# Varying a minibinder against a DUF402 protein

The target is a DUF402 domain-containing protein from Streptomycetaceae. Its binding site combines an exposed strand edge, a hydrophobic patch beside a helix, a sheet face bearing aromatic side chains, and an acidic loop.

Target sequence: MTTTSLALKPDTAAPPAQQPLPEGAASLGRTWRISTNGGITLTGYLPPWADEDPSESDVPLEELSVKLVDLAHWRPFDGQMMRIHNPAHADGADLVAEASLFDGHVTCHPYSDDPQERTPYADVRVVDDLWLNHLTPEDLTRLTAQLRAQADHIENDVTPLLEAARGDWTARQSGRTDVVVYEPAGASIASAPIGAVRC

Starting minibinder, 74 residues: GGKSKYIRISLSLSEEEIRRRVERFRRRYGHVAVIPAEDENGEPILVAVALPRRGRERSPAREAFDRRNGYPVR

Structure prediction before any mutation:
Amino acid sequence: MTTTSLALKPDTAAPPAQQPLPEGAASLGRTWRISTNGGITLTGYLPPWADEDPSESDVPLEELSVKLVDLAHWRPFDGQMMRIHNPAHADGADLVAEASLFDGHVTCHPYSDDPQERTPYADVRVVDDLWLNHLTPEDLTRLTAQLRAQADHIENDVTPLLEAARGDWTARQSGRTDVVVYEPAGASIASAPIGAVRC
Amino acid sequence: GGKSKYIRISLSLSEEEIRRRVERFRRRYGHVAVIPAEDENGEPILVAVALPRRGRERSPAREAFDRRNGYPVR
């Protein structure tokens, strides 16, 4: 078994097949560099998955430690654009606007003093400012299973229910002989039986 | 305000001596990164940098990152 050298590669989830990772020569071209005004230039690993190069020149030495601790590798991923009714936009704005659902980033801060920030993690936006933060691959597996189950529920249970309810309502309207009218507060409630659900 | 604390470590030193210098620096400053670097002449060295610990006020750049990624800003 010759897996010892292969164990030097992280066994985190394999990259997507449509973007093969570069091999050794490309790894040499994937470094970041931070030059300072103190005569030193730091170098480090720029992950193939990272979308930005954090390299910088002429960094003052007094800023170096903060630059390092705040250094991030990150890669955004797309979500789904949907038309969302957002009551927070009720102030005369369009109440229905496009919003992205389930977009996010893969991120790490390699020099953070928090070990959990040094290991790559995902943040997934549900919508707007509502986030699922600091997700592991196991968390993402659980999330996708939950989303798939909800999609199945809507398709198999809710859509047929709605179709049946619309059919019932249409049939009721063609034979309707009653009208339920609700009066403003303080008026007599003469026409609504307890438990009737109309309009 | 103050300058970042760092030391340069020659790669001509033994691994044991490098480890000893890094450990002494880490004991003094706590959170330390050891990073490949080049000196003024382009010669390879190691640099140990003392880094801020968690619980400090974060820079404006880190606050912007946290806000962009949905983390609380402190």

Nothing here is measured: the structures and all effects on binding are computed predictions. Each round ranks a variant against the best design so far, and only mutations from a variant that ranks higher carry forward.

## Round 1: V49K/L51F/R58E

Binder V49 and L51 rest against target S65 and L68, with L51 also reaching Y111. Binder R58 forms a salt bridge with target E117.

The variant shows a large loss in predicted affinity. It cannot be placed reliably on the target, so its contacts are unknown. A buried lysine, a crowded phenylalanine or repulsion from target E117 could each contribute.

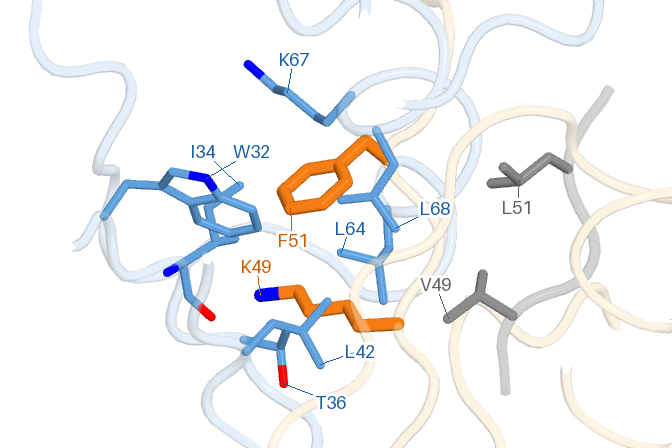
L51F and V49K overlaid on the earlier pose, with old side chains gray, new ones orange, and target residues including L42, L64 and L68 blue. In every panel, a dashed line is a polar contact in that particular model; a bond that most other predictions lack is treated as absent in the text.

## Round 2: A33W/P52L/R62K

Binder A33 touches target Y111, and P52 lies on target S65 and V69. Binder R62 meets target D70 and H109 and pairs with E117.

With these mutations installed, the design is predicted to be an inferior binder. In a shifted pose, W33 contacts target L8, Y111 and R118, but L52 and K62 only graze the surface. Those losses may outweigh the tryptophan's extra packing.

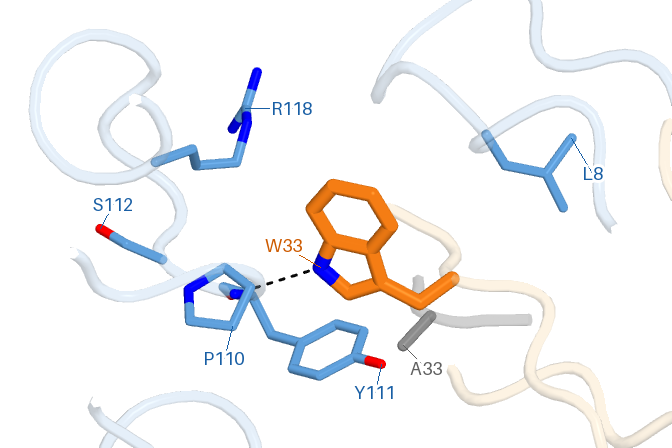
A33W near target L8, Y111 and R118, with the old binder overlaid on the new pose.

## Round 3: I35M

I35, on the binder's second strand, nestles among target L42, L68 and Y111.

I35M makes predicted binding essentially no different. Methionine reaches the same residues, suggesting that this patch accepts more than one hydrophobic shape.

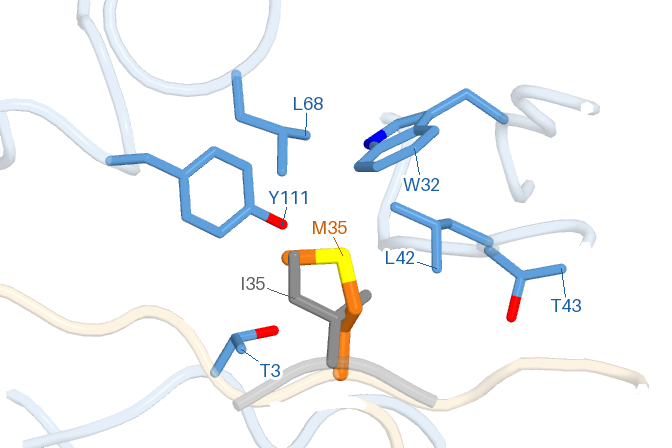
I35M among target L42, L68 and Y111.

## Round 4: R53P/A61V/Y71H

Binder R53 brushes target D113, while A61, in the binder's second helix, has no lasting contact. Binder Y71 lies against target Y121, D123 and N133, hydrogen bonding to D123 and the H134 backbone.

The computed verdict is stabilizing for binding, and all three mutations carry forward. P53 still only brushes the target, and neither V61 nor H71 holds a contact. The pose shifts, bringing binder R54 onto target H109 as binder R62 leaves it. Proline may stiffen the loop, but no single mutation can be credited.

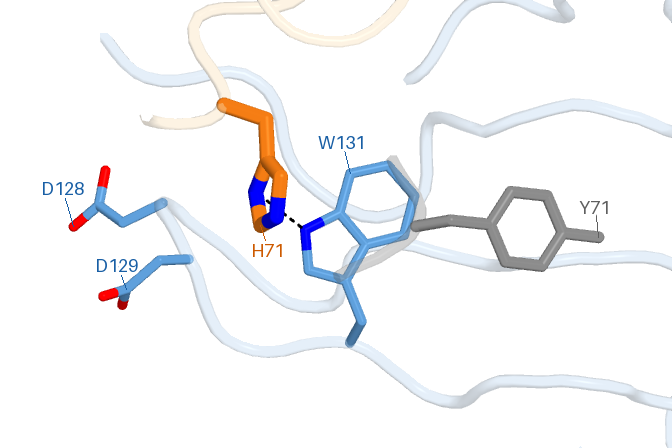
Y71H near target D128, D129 and W131, with the old binder overlaid on the new pose.

## Round 5: A37L/L46Y/L51V

Binder A37 sits against target L42, and L51 against target Y111. L46, on the binder's third strand, has no regular partner.

The binder's predicted hold loosens sharply, and no dependable pose emerges. Leucine may be too large for alanine's place, though either accompanying mutation could also be responsible.

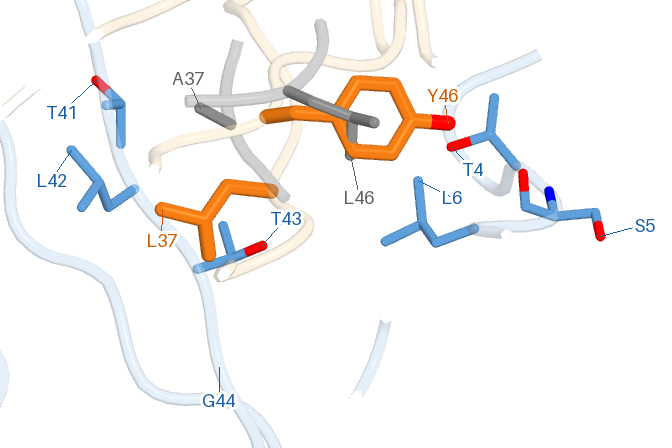
A37L and L46Y overlaid on the earlier pose, near target T41, L42 and T43.

## Round 6: E40Q/R68P/P72A

Binder E40 touches target G39 and shares a backbone hydrogen bond with it. Binder R68 and P72 make no persistent contact.

Predicted affinity comes out about level. Although the pose moves, Q40 keeps the same contacts, probably because a backbone bond does not need the side chain's charge.

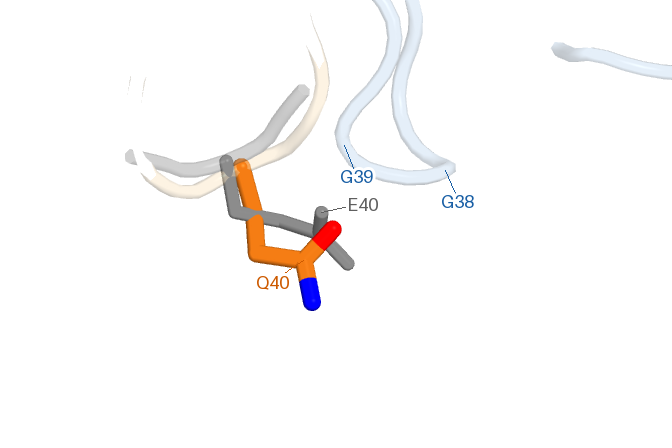
E40Q beside target G38 and G39.

## Round 7: S4T

S4, near the binder's N-terminus, touches target E62 and hydrogen bonds to the helical backbone at L61, E62, L64 and S65, plus the S65 side chain.

With S4T installed, the design is expected to be a superior binder, and the mutation stays. T4 keeps the bond to target L61 and leans on S65. The pose shifts, bringing binder V47 to target L42 and binder R62 to target W131 and N133. Threonine retains a hydroxyl and adds a methyl group, so better packing may outweigh the lost hydrogen bonds.

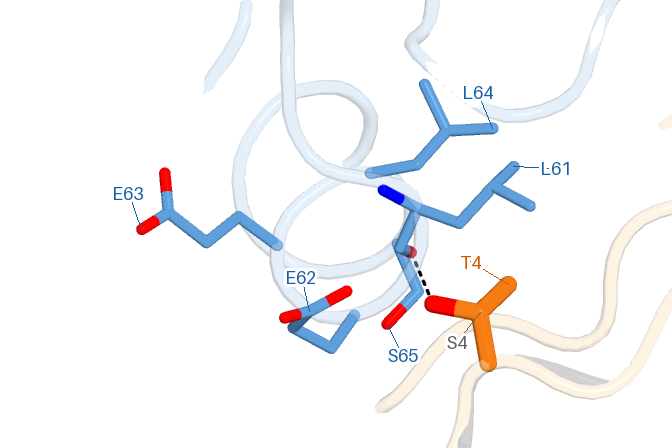
S4T beside target L61, E62 and S65.

## Round 8: D66A

D66, in the binder's second helix, forms a salt bridge with target R125.

D66A leaves modelled binding much the same. The bridge disappears, and the shifted pose also separates binder R56 from target D113 and E117. These charge pairs may contribute little overall, as is common where water competes for them.

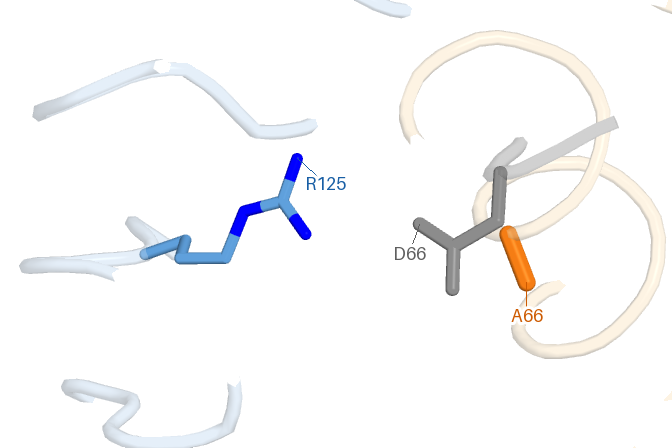
D66A opposite target R125.

## Round 9: T4S/Y6F/A37L

Binder T4 contacts target L61 and S65, Y6 covers target I40 and L61, and A37 meets target L42.

The prediction is strongly destabilizing for binding, with no trustworthy pose. T4S undoes a favorable mutation and Y6F removes a hydroxyl. A37L now appears in two steep declines, which suggests crowding against target L42 without isolating the cause.

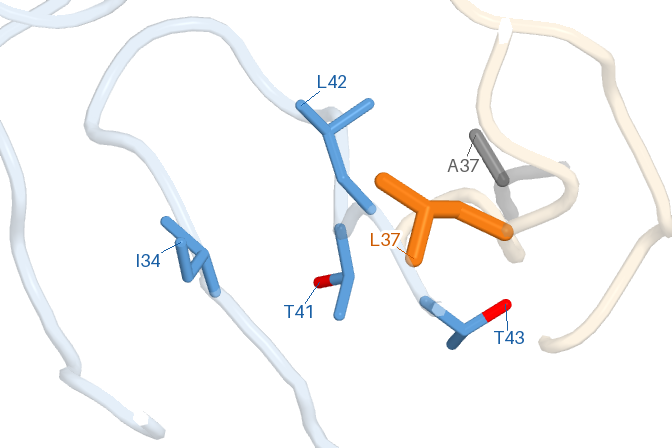
A37L overlaid on the earlier pose, near target I34, T41, L42 and T43.

## Round 10: G2K

Binder G2 makes only glancing contact with target E62.

With G2K, the modelled hold on the target is about unchanged. The pose shifts and contacts are exchanged elsewhere, but lysine forms no salt bridge with target E62, perhaps because the chain end is too mobile.

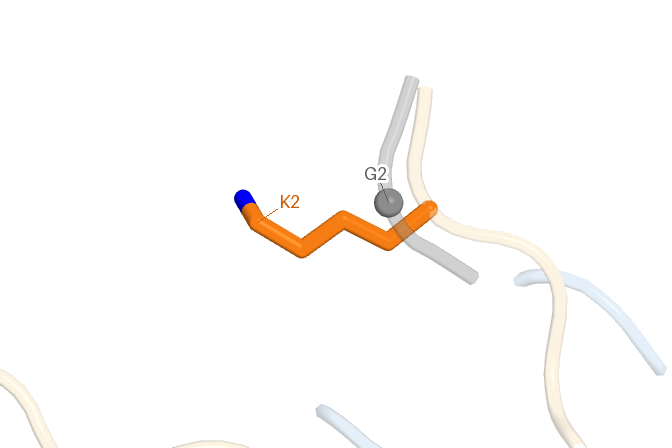
G2K, with the old binder overlaid on the new pose and no target residue near enough to draw.

## Round 11: G55N

G55, in the loop after the binder's third strand, skims target D70.

This variant gains predicted affinity and becomes the best design so far. N55 is equally peripheral, and binder R54 loses a hydrogen bond to target H109, so the contacts do not explain the gain. Replacing glycine might limit the loop's flexibility.

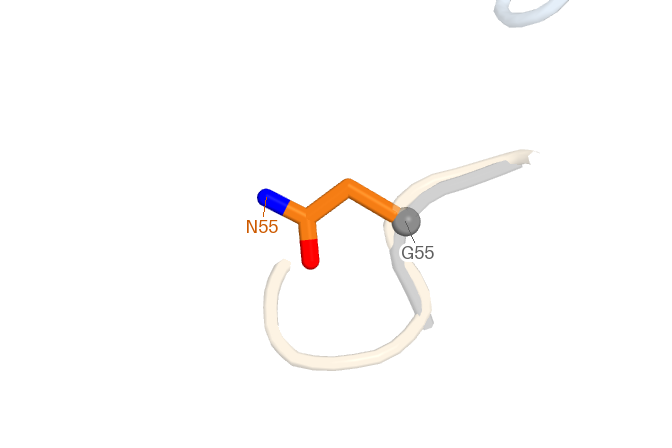
G55N, with no target residue near enough to draw.

## Round 12: Y6W

Y6, on the binder's first strand, lies across target I40 and L61.

With Y6W installed, the design is predicted to be a roughly equivalent binder. Tryptophan covers the same pair, while binder R8 loses touch with target G38 and I40. The larger ring seems to offer no net advantage.

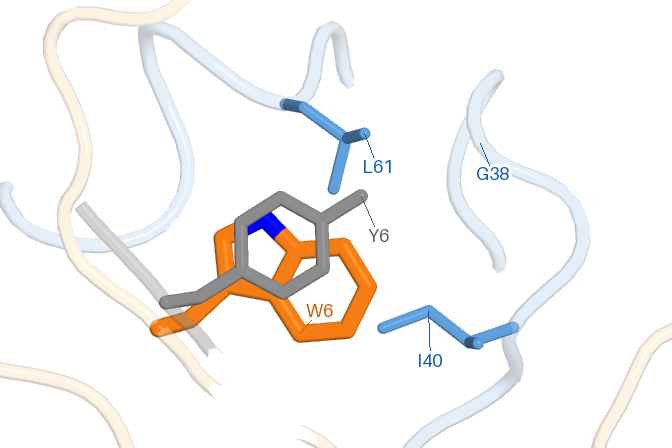
Y6W beside target G38, I40 and L61.

## Round 13: I35V

Binder I35 still contacts target L42, L68 and Y111.

I35V makes little difference to computed binding. The shorter valine no longer reaches target L68, but its packing against the other two appears sufficient.

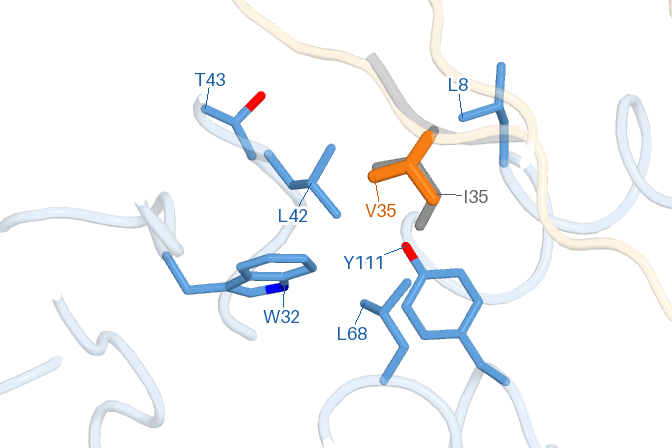
I35V with target L42, L68 and Y111.

## Round 14: V61M

Binder V61 now rests on target W74 and H105.

The predicted verdict is roughly neutral for binding. Methionine also reaches target A72 and T107, while binder R62 loses its hydrogen bond to target N133. The two effects may cancel.

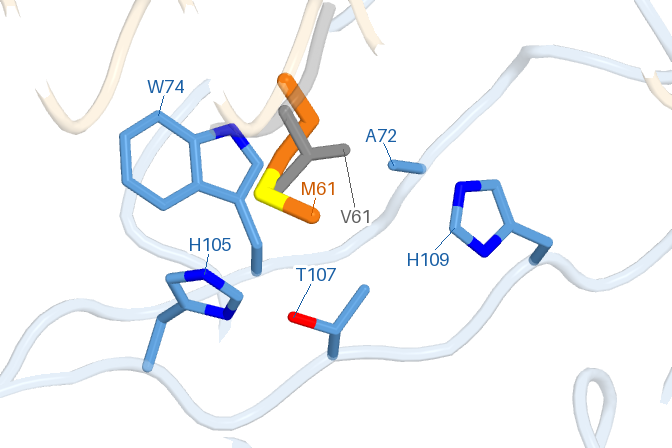
V61M among target A72, W74, H105 and T107.

## Round 15: P36E/L51I/R56P

Binder P36 hydrogen bonds through its backbone to target T43, and L51 touches target S65, L68 and Y111. Binder R56 hydrogen bonds to target S112 and forms salt bridges with D113 and E117.

The expected hold stays about the same. E36 preserves the backbone bonds, I51 settles on target L68 and V69, and P56 loses the arginine's contacts. New links, including binder R58 to target D70, may compensate.

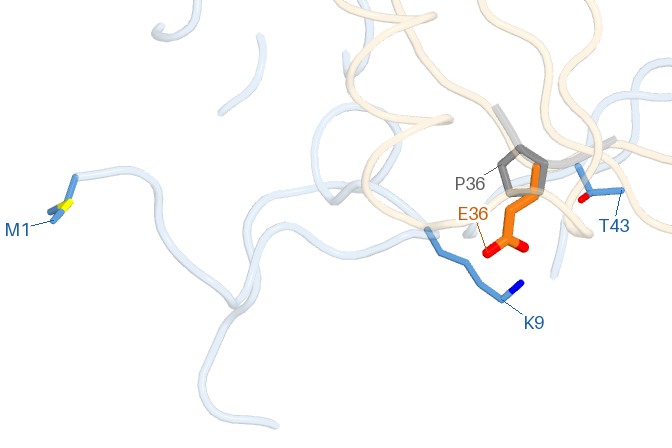
P36E near target M1, K9 and T43.

## The best design: S4T/R53P/G55N/A61V/Y71H

The round 11 variant ranks highest, with a confidently modelled interface and far better predicted binding than the start.

Final sequence: GGKTKYIRISLSLSEEEIRRRVERFRRRYGHVAVIPAEDENGEPILVAVALPPRNRERSPVREAFDRRNGHPVR

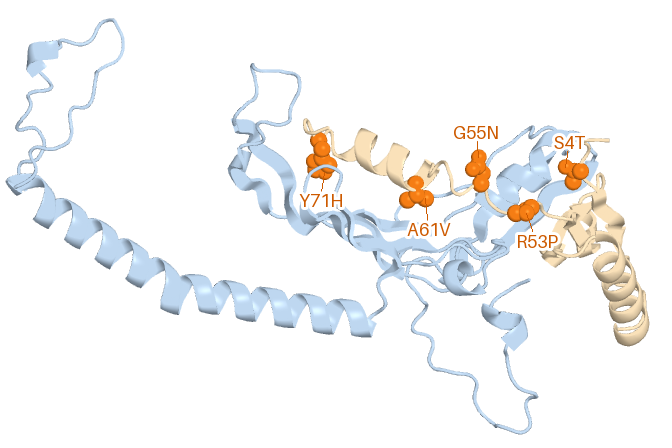
The final complex, with the target pale blue, the binder pale orange and side chains that differ from the start as orange spheres.

## What this target wants

The predictions favor a binder strand whose positions 36, 38 and 40 pair with the backbone of target T43, T41 and G39. Beside it, hydrophobic binder residues 33, 35, 37, 47, 49 and 51 cover target I40, L42, L68 and Y111. Binder position 35 accepts isoleucine, methionine or valine, position 6 accepts tyrosine or tryptophan, and position 4 prefers threonine to serine.

In the binder's loop, the predictions favor asparagine over glycine at 55, flanked by arginines facing target D113 and E117. The binder's second helix lays hydrophobic V61 and F65 on target W74 and H105, while its salt bridge from D66 looks dispensable. R53P/A61V/Y71H is supported only as a set.

The likeliest things to avoid in the binder are bulk at 37, charge at 49, and giving up the contacts of P52 and R62, although each warning comes from mutations tested in combination.